# Shaping a minibinder for a bacterial Hpt domain

The binder covers a mostly helical surface of a bacterial Hpt domain-containing protein, where phenylalanine, leucine and isoleucine side chains lie among polar and charged ones.

Target sequence: MSLESCYAAMGGDLEGVRGRLLTDERIRKFAAIFLEDKSFENLGASLEEGNLAEAFRAAHTMKGISRDLGFTPLFEASSALSDALRLDDAGVPADMSAVPELLRVTEEAYQRTVAAVSAL

Starting minibinder, 91 residues: SLTETMKELAEFLKTKKKDPAKLAELMKKFFKELGDDELEIDEDEMKEFEEYMEEEEDPEYYNFDQPKSAVLKLALGYARMQAEKLRKQQQ

At the start, the binder's fourth helix lays L72, A75 and L76 against target F30, and its second helix meets the same ring. All structures and outcomes here are computed rather than measured, so every effect on binding is a prediction.

Each mutant is made from, and compared with, the best design so far, called the reference. Swaps are always in the binder.

## 1. Positions 64 and 68

What follows from F to N at position 64, in a loop, and K to V at position 68, in helix 4? Neither old residue touches the target steadily.

Result: The modelled interaction gets stronger, and this mutant becomes the reference. Binder N64 hydrogen-bonds to target T61, while V68 rests against target E36 and D37. Binder K73 also gains a hydrogen bond to target T61. Engaging two idle positions probably helps, though their contributions cannot be separated.

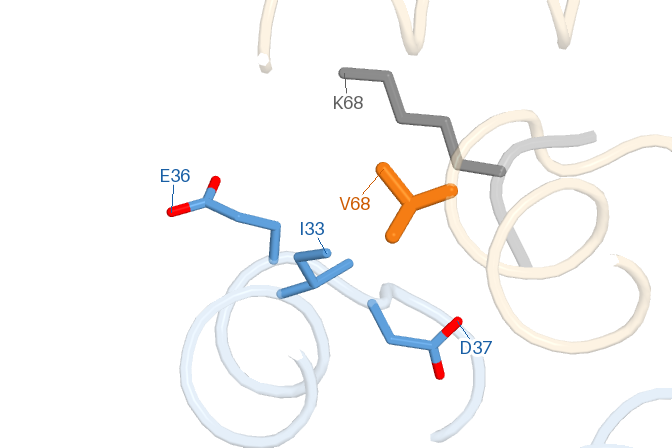
K to V at position 68, with the old side chain gray, the new one orange, and target I33, E36 and D37 blue. Dashes in these pictures mark polar contacts in a single prediction; some don't hold up in repeat predictions, and the text doesn't count them.

## 2. Position 58

Binder loop residue D58 lies against target H60 and forms a salt bridge with target R86. What does D to E at position 58 do?

Result: The prediction is about level, and the reference stays. The longer acid keeps the bridge and hydrogen-bonds to target H60, but binder K73 loses contact with target T61. Gains and losses may cancel.

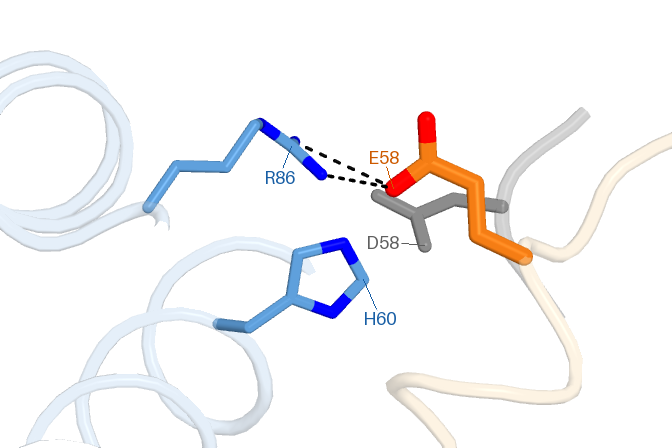
D to E at position 58, beside target H60 and R86.

## 3. Positions 76 and 80

In binder helix 4, L76 contacts target L21, F30, I65, D68 and L69, while R80 pairs with target D68 near the like-charged R67. How does a mutant with L to A at position 76 and R to N at position 80 fare?

Result: It underperforms in silico and is dropped. Alanine reaches only target F30 and D68. Asparagine lies against target R20, with a hydrogen bond between their backbones, and the salt bridge is gone. Lost nonpolar packing, lost charge pairing or both could be responsible.

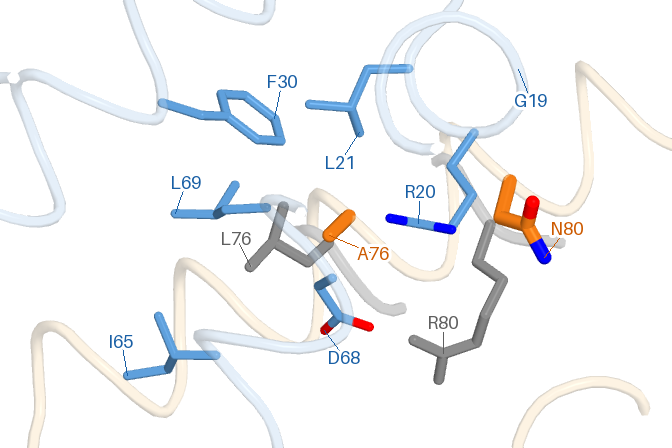
L to A at position 76 and R to N at position 80, among target R20, L21, F30, I65, D68 and L69.

## 4. Position 69

Binder S69, in helix 4, hydrogen-bonds to target D37 and S39. What happens with S to R at position 69?

Result: The modelled interaction gets far weaker, so serine stays. Arginine gives up those bonds, instead touching target T61 and forming a salt bridge with target E54. Binder N64 and K73 lose their hydrogen bonds to target T61. The long side chain seems to disrupt a site suited to a small polar group.

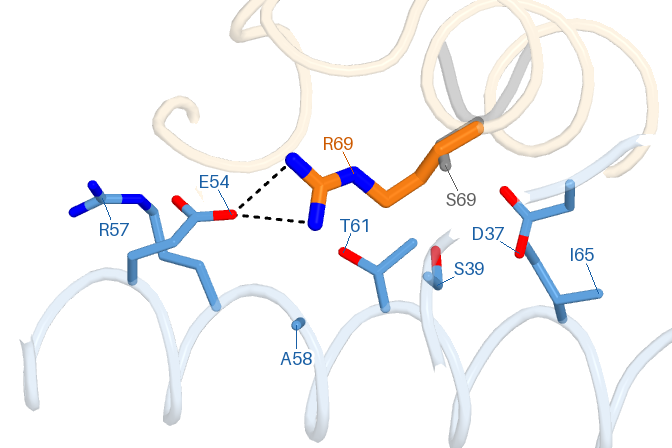
S to R at position 69, with target D37, S39, E54 and T61.

## 5. Position 66

Binder loop residue Q66 only grazes target K38 and N42. How does Q to N at position 66 compare?

Result: Little changes in silico, and the swap is not kept. The shorter amide remains in loose contact, which may explain the tolerance. A new salt bridge between binder E60 and target R57 brings no evident benefit.

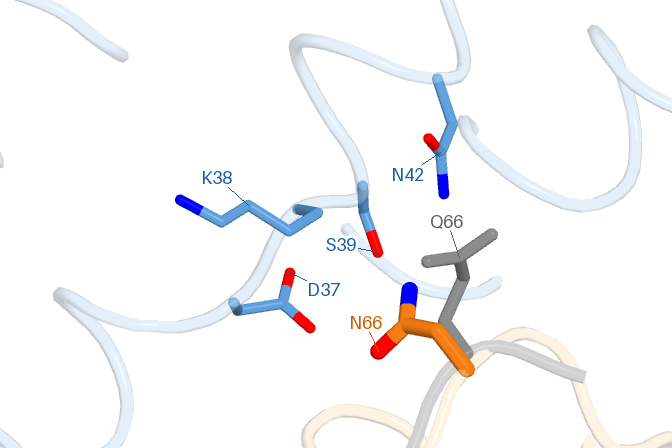
Q to N at position 66, near target D37, K38, S39 and N42.

## 6. Positions 60 and 63

In the same binder loop, E60 forms a salt bridge with target R86, and N63 brushes target R57. What comes of E to V at position 60 with N to H at position 63?

Result: The mutant roughly matches the reference in silico and does not replace it. Neither new residue holds a steady contact, and binder N64 loses its hydrogen bond to target T61. These loop contacts appear dispensable.

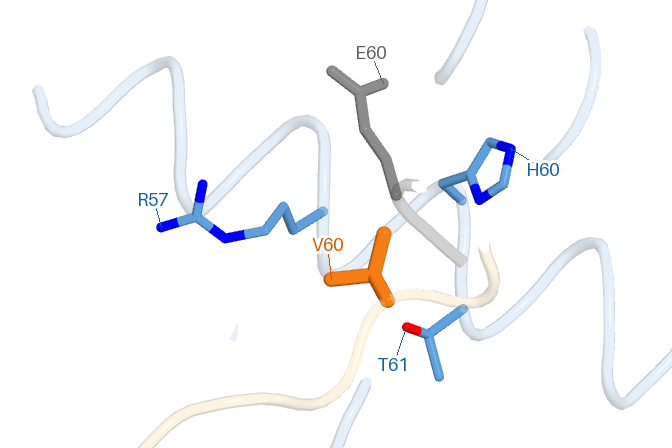
E to V at position 60, with the old binder overlaid on the new pose near target R57, H60 and T61.

## 7. Position 61

Binder loop residue Y61 sits against target H60, T61 and G64. What is the effect of Y to Q at position 61?

Result: The modelled interaction is about as strong as before, and the reference stands. Glutamine only skims target H60, and binder D58 loses its salt bridge to target R86. Despite its contacts, the aromatic ring apparently contributes little.

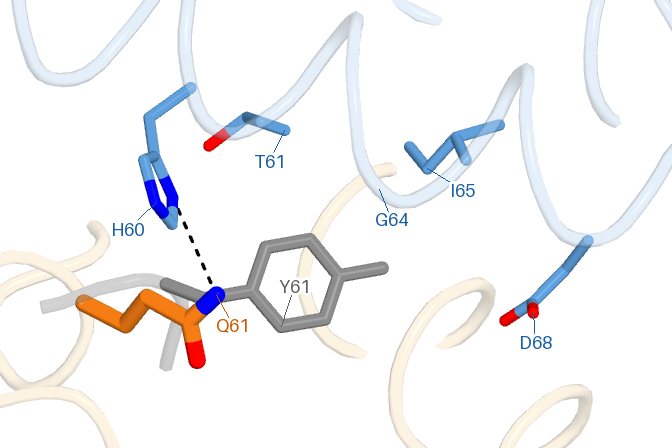
Y to Q at position 61, facing target H60, T61 and G64.

## 8. Position 79

Binder A79, in helix 4, scarcely reaches target R20, L21 and R26. What does A to L at position 79 do?

Result: This mutant outperforms the reference in silico and takes its place. Leucine fits against target L21, R26 and F30, probably filling space that a methyl group leaves open. Its hydrocarbon suits both the nonpolar residues and the arginine's carbon stem. Elsewhere, binder L39 meets target R26, while binder L2 and M6 leave target I33.

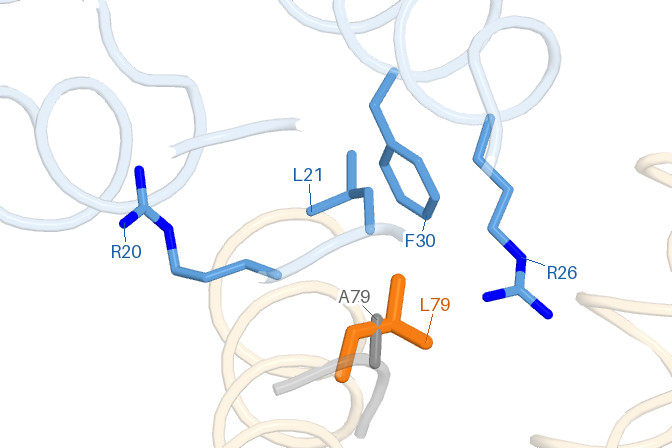
A to L at position 79, with target R20, L21, R26 and F30.

## 9. Positions 34 and 36

Binder L34, in helix 2, contacts target K29 and F30, and its backbone hydrogen-bonds to that lysine. Binder loop residue D36 pairs with target R26. What follows from L to G at position 34 and D to E at position 36?

Result: The modelled interaction gets weaker, and neither swap is kept. Glycine retains the backbone bond but loses the packing, while glutamate preserves the salt bridge. Losing leucine is a plausible cause, especially as glycine favors helices less, but neither swap is tested alone.

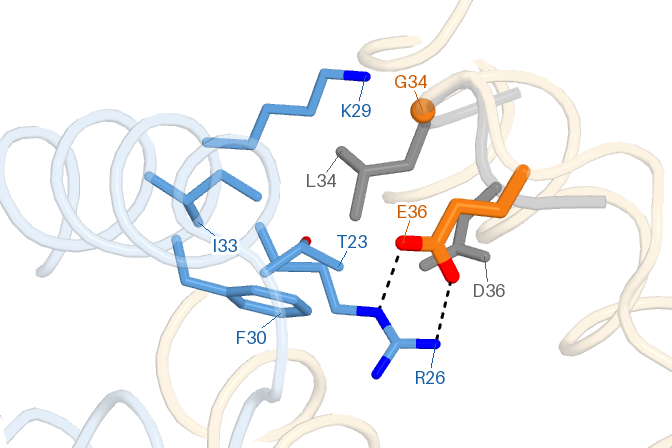
L to G at position 34 and D to E at position 36, near target R26, K29 and F30.

## 10. Position 86

Binder L86, in helix 4, makes glancing contact with target L22. How does L to N at position 86 fare?

Result: The computed outcome is essentially unchanged, as is the reference. Asparagine finds no steady partner, suggesting that this position is peripheral.

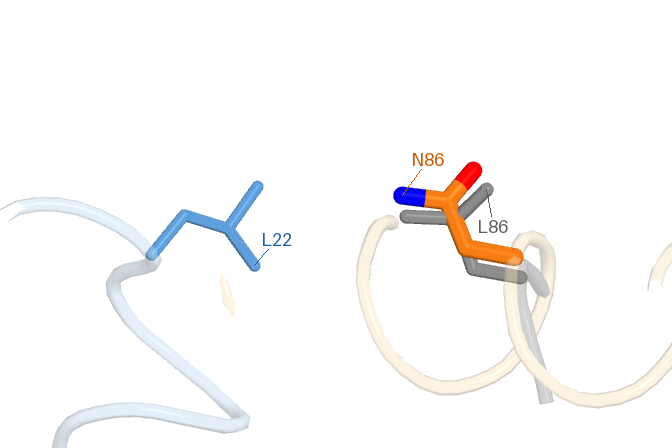
L to N at position 86, near target L22.

## 11. Position 36

Binder loop residue D36 forms a salt bridge with target R26. What happens with D to F at position 36?

Result: The swap underperforms in silico and is discarded. The ring lies against target R26 and K29, but the bridge disappears, and binder L39 and L79 lose contact with that arginine. This positively charged patch probably prefers an acid to a bulky neutral group.

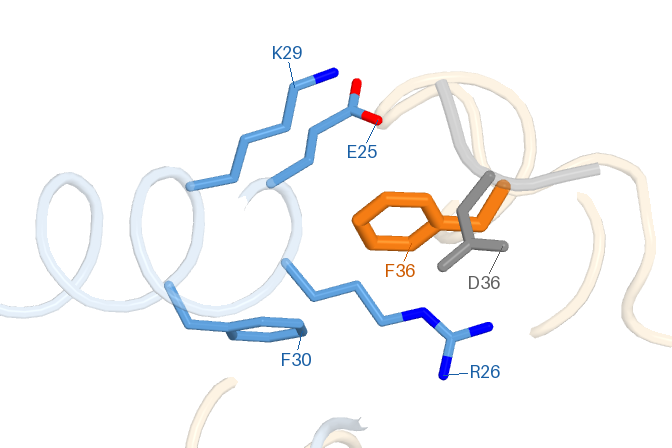
D to F at position 36, beside target E25, R26, K29 and F30.

## 12. Positions 27 and 79

Binder M27, in helix 2, has no steady target contact, while binder L79 meets target L21, R26 and F30. What comes of M to F at position 27 with L to A at position 79?

Result: The modelled interaction gets weaker, so the reference holds. Phenylalanine has no steady contact either, and alanine only brushes the target. Because mutant 8 isolates the reverse swap at position 79, lost leucine packing is the likely cause.

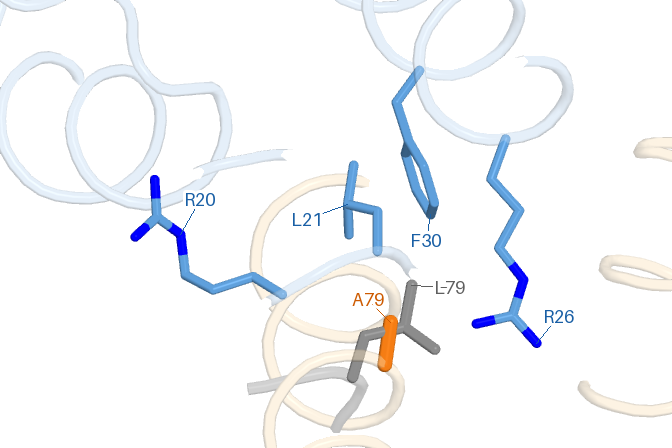
L to A at position 79, with target R20, L21, R26 and F30.

## 13. Positions 68 and 69

In binder helix 4, V68 rests on target E36 and D37, and S69 hydrogen-bonds to target D37 and S39. What do V to I at position 68 and S to D at position 69 do?

Result: Together they underperform in silico and are left behind. Isoleucine packs against only target E36. Aspartate hydrogen-bonds to target S39 and the backbone of K38, but brings a negative charge close to target D37. Repulsion may outweigh those bonds, although isoleucine could share the blame.

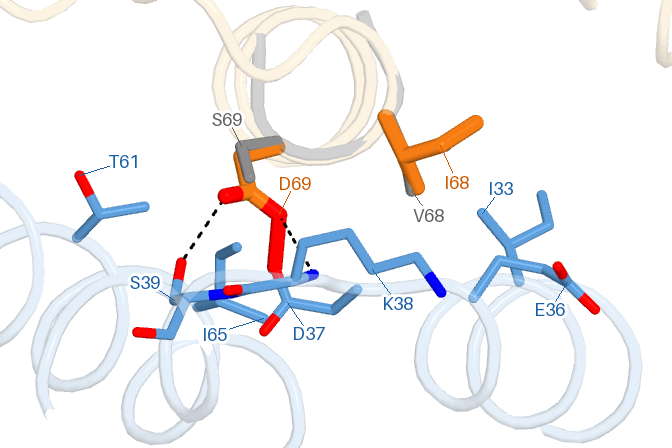
V to I at position 68 and S to D at position 69, near target E36, D37, K38 and S39.

## 14. Position 60

In the current reference, binder loop residue E60 has no steady partner on the target. How does E to Q at position 60 compare?

Result: The two designs are about even in silico, so glutamate stays. Glutamine touches target F56 and L87 and hydrogen-bonds to the latter's backbone. Other contacts come and go, and the additions yield no predicted advantage.

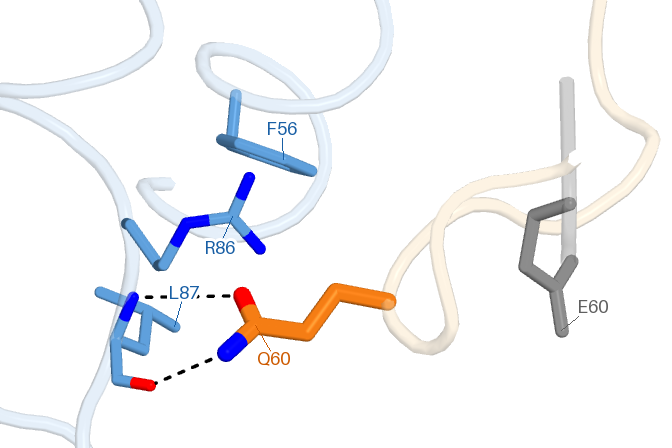
E to Q at position 60, with the old binder overlaid on the new pose near target F56, R86 and L87.

## 15. Positions 31 and 64

Binder F31, in helix 2, lies against target F30, while binder loop residue N64 now lacks a steady contact. What follows from F to L at position 31 and N to R at position 64?

Result: The mutant underperforms by a wide margin in silico and is dropped. Leucine hardly reaches target F30. Arginine forms a salt bridge with target E54 but presses against the like-charged target R57. Lost aromatic packing and charge repulsion are both plausible causes, and this pair cannot distinguish them.

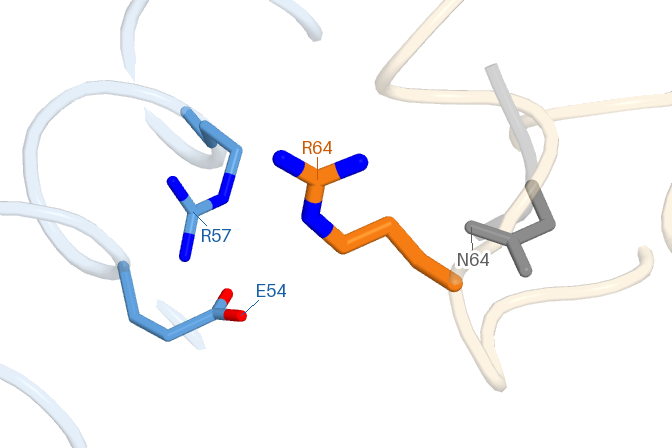
N to R at position 64, with target E54 and R57.

## 16. Position 35

Binder loop residue G35 lightly touches target K29. What is the effect of G to E at position 35?

Result: The modelled interaction holds about steady, and glycine is retained. Glutamate sits near the like-charged target E25 without evident cost, perhaps because water screens the charges.

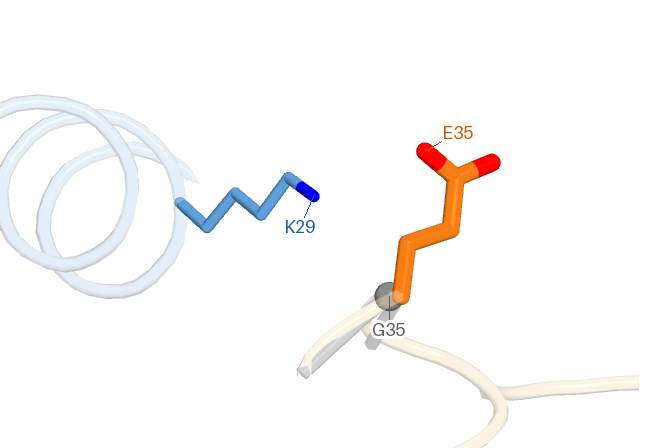
G to E at position 35, near target K29.

## 17. Position 57

Binder loop residue E57 makes no lasting target contact. What does E to D at position 57 do?

Result: No clear difference emerges in silico, and the reference stays. Aspartate keeps the charge and likewise finds no partner, which probably explains the tie.

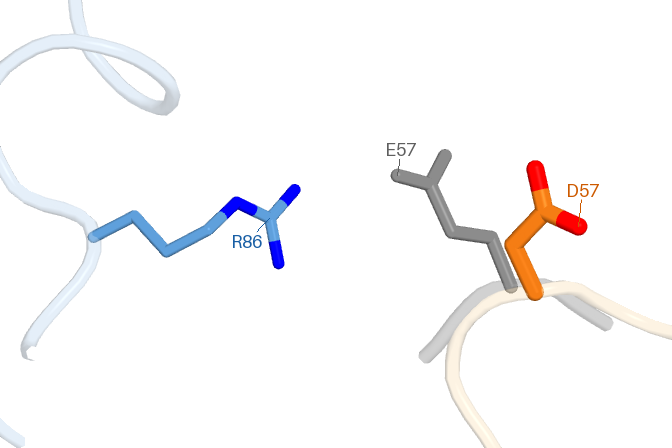
E to D at position 57, shown with target R86.

## What this target wants from a binder

The best design is mutant 8, which far outperforms the start in silico. It carries F to N at position 64, K to V at position 68 and A to L at position 79.

Final sequence: SLTETMKELAEFLKTKKKDPAKLAELMKKFFKELGDDELEIDEDEMKEFEEYMEEEEDPEYYNNDQPVSAVLKLALGYLRMQAEKLRKQQQ

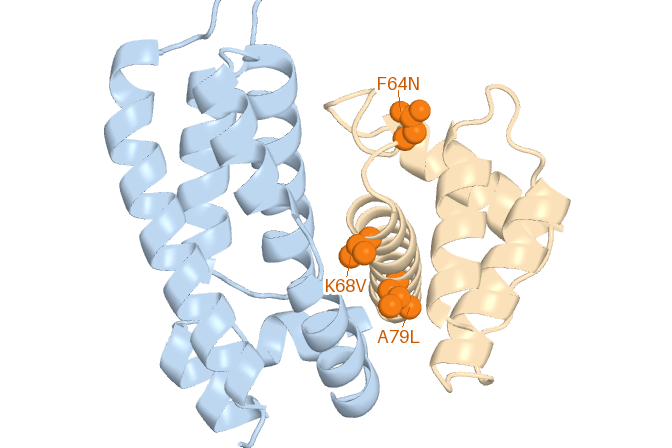
The final complex, with the target pale blue, the binder pale orange and the side chains that differ from the start as orange spheres.

The predictions favor substantial nonpolar side chains around target F30 and its neighbors. Binder F31 and L34 approach from helix 2, and L72, L76 and L79 from helix 4, alongside the small A75. Leucine at position 79 has the clearest support. Evidence for positions 31, 34 and 76 comes from paired swaps, and positions 72 and 75 are untested.

Around that core, the predictions favor a small, neutral hydrogen-bonding residue at position 69, facing target D37 and S39, and an acid at position 36, facing target R26. Binder N64 and V68 are favored as a pair, though only the valine keeps steady contact in the final model. That model also joins binder K73 to target T61 and binder R80 to target D68, neither tested alone.

The swaps tried at binder positions 35, 57, 58, 60, 61, 63, 66 and 86 make little predicted difference. The changes to avoid, as far as the models show, are shrinking the nonpolar core, removing the acid at position 36 and putting a long, charged side chain at position 69. Like charges beside target D37 or R57 also merit caution, though each appears only alongside another swap.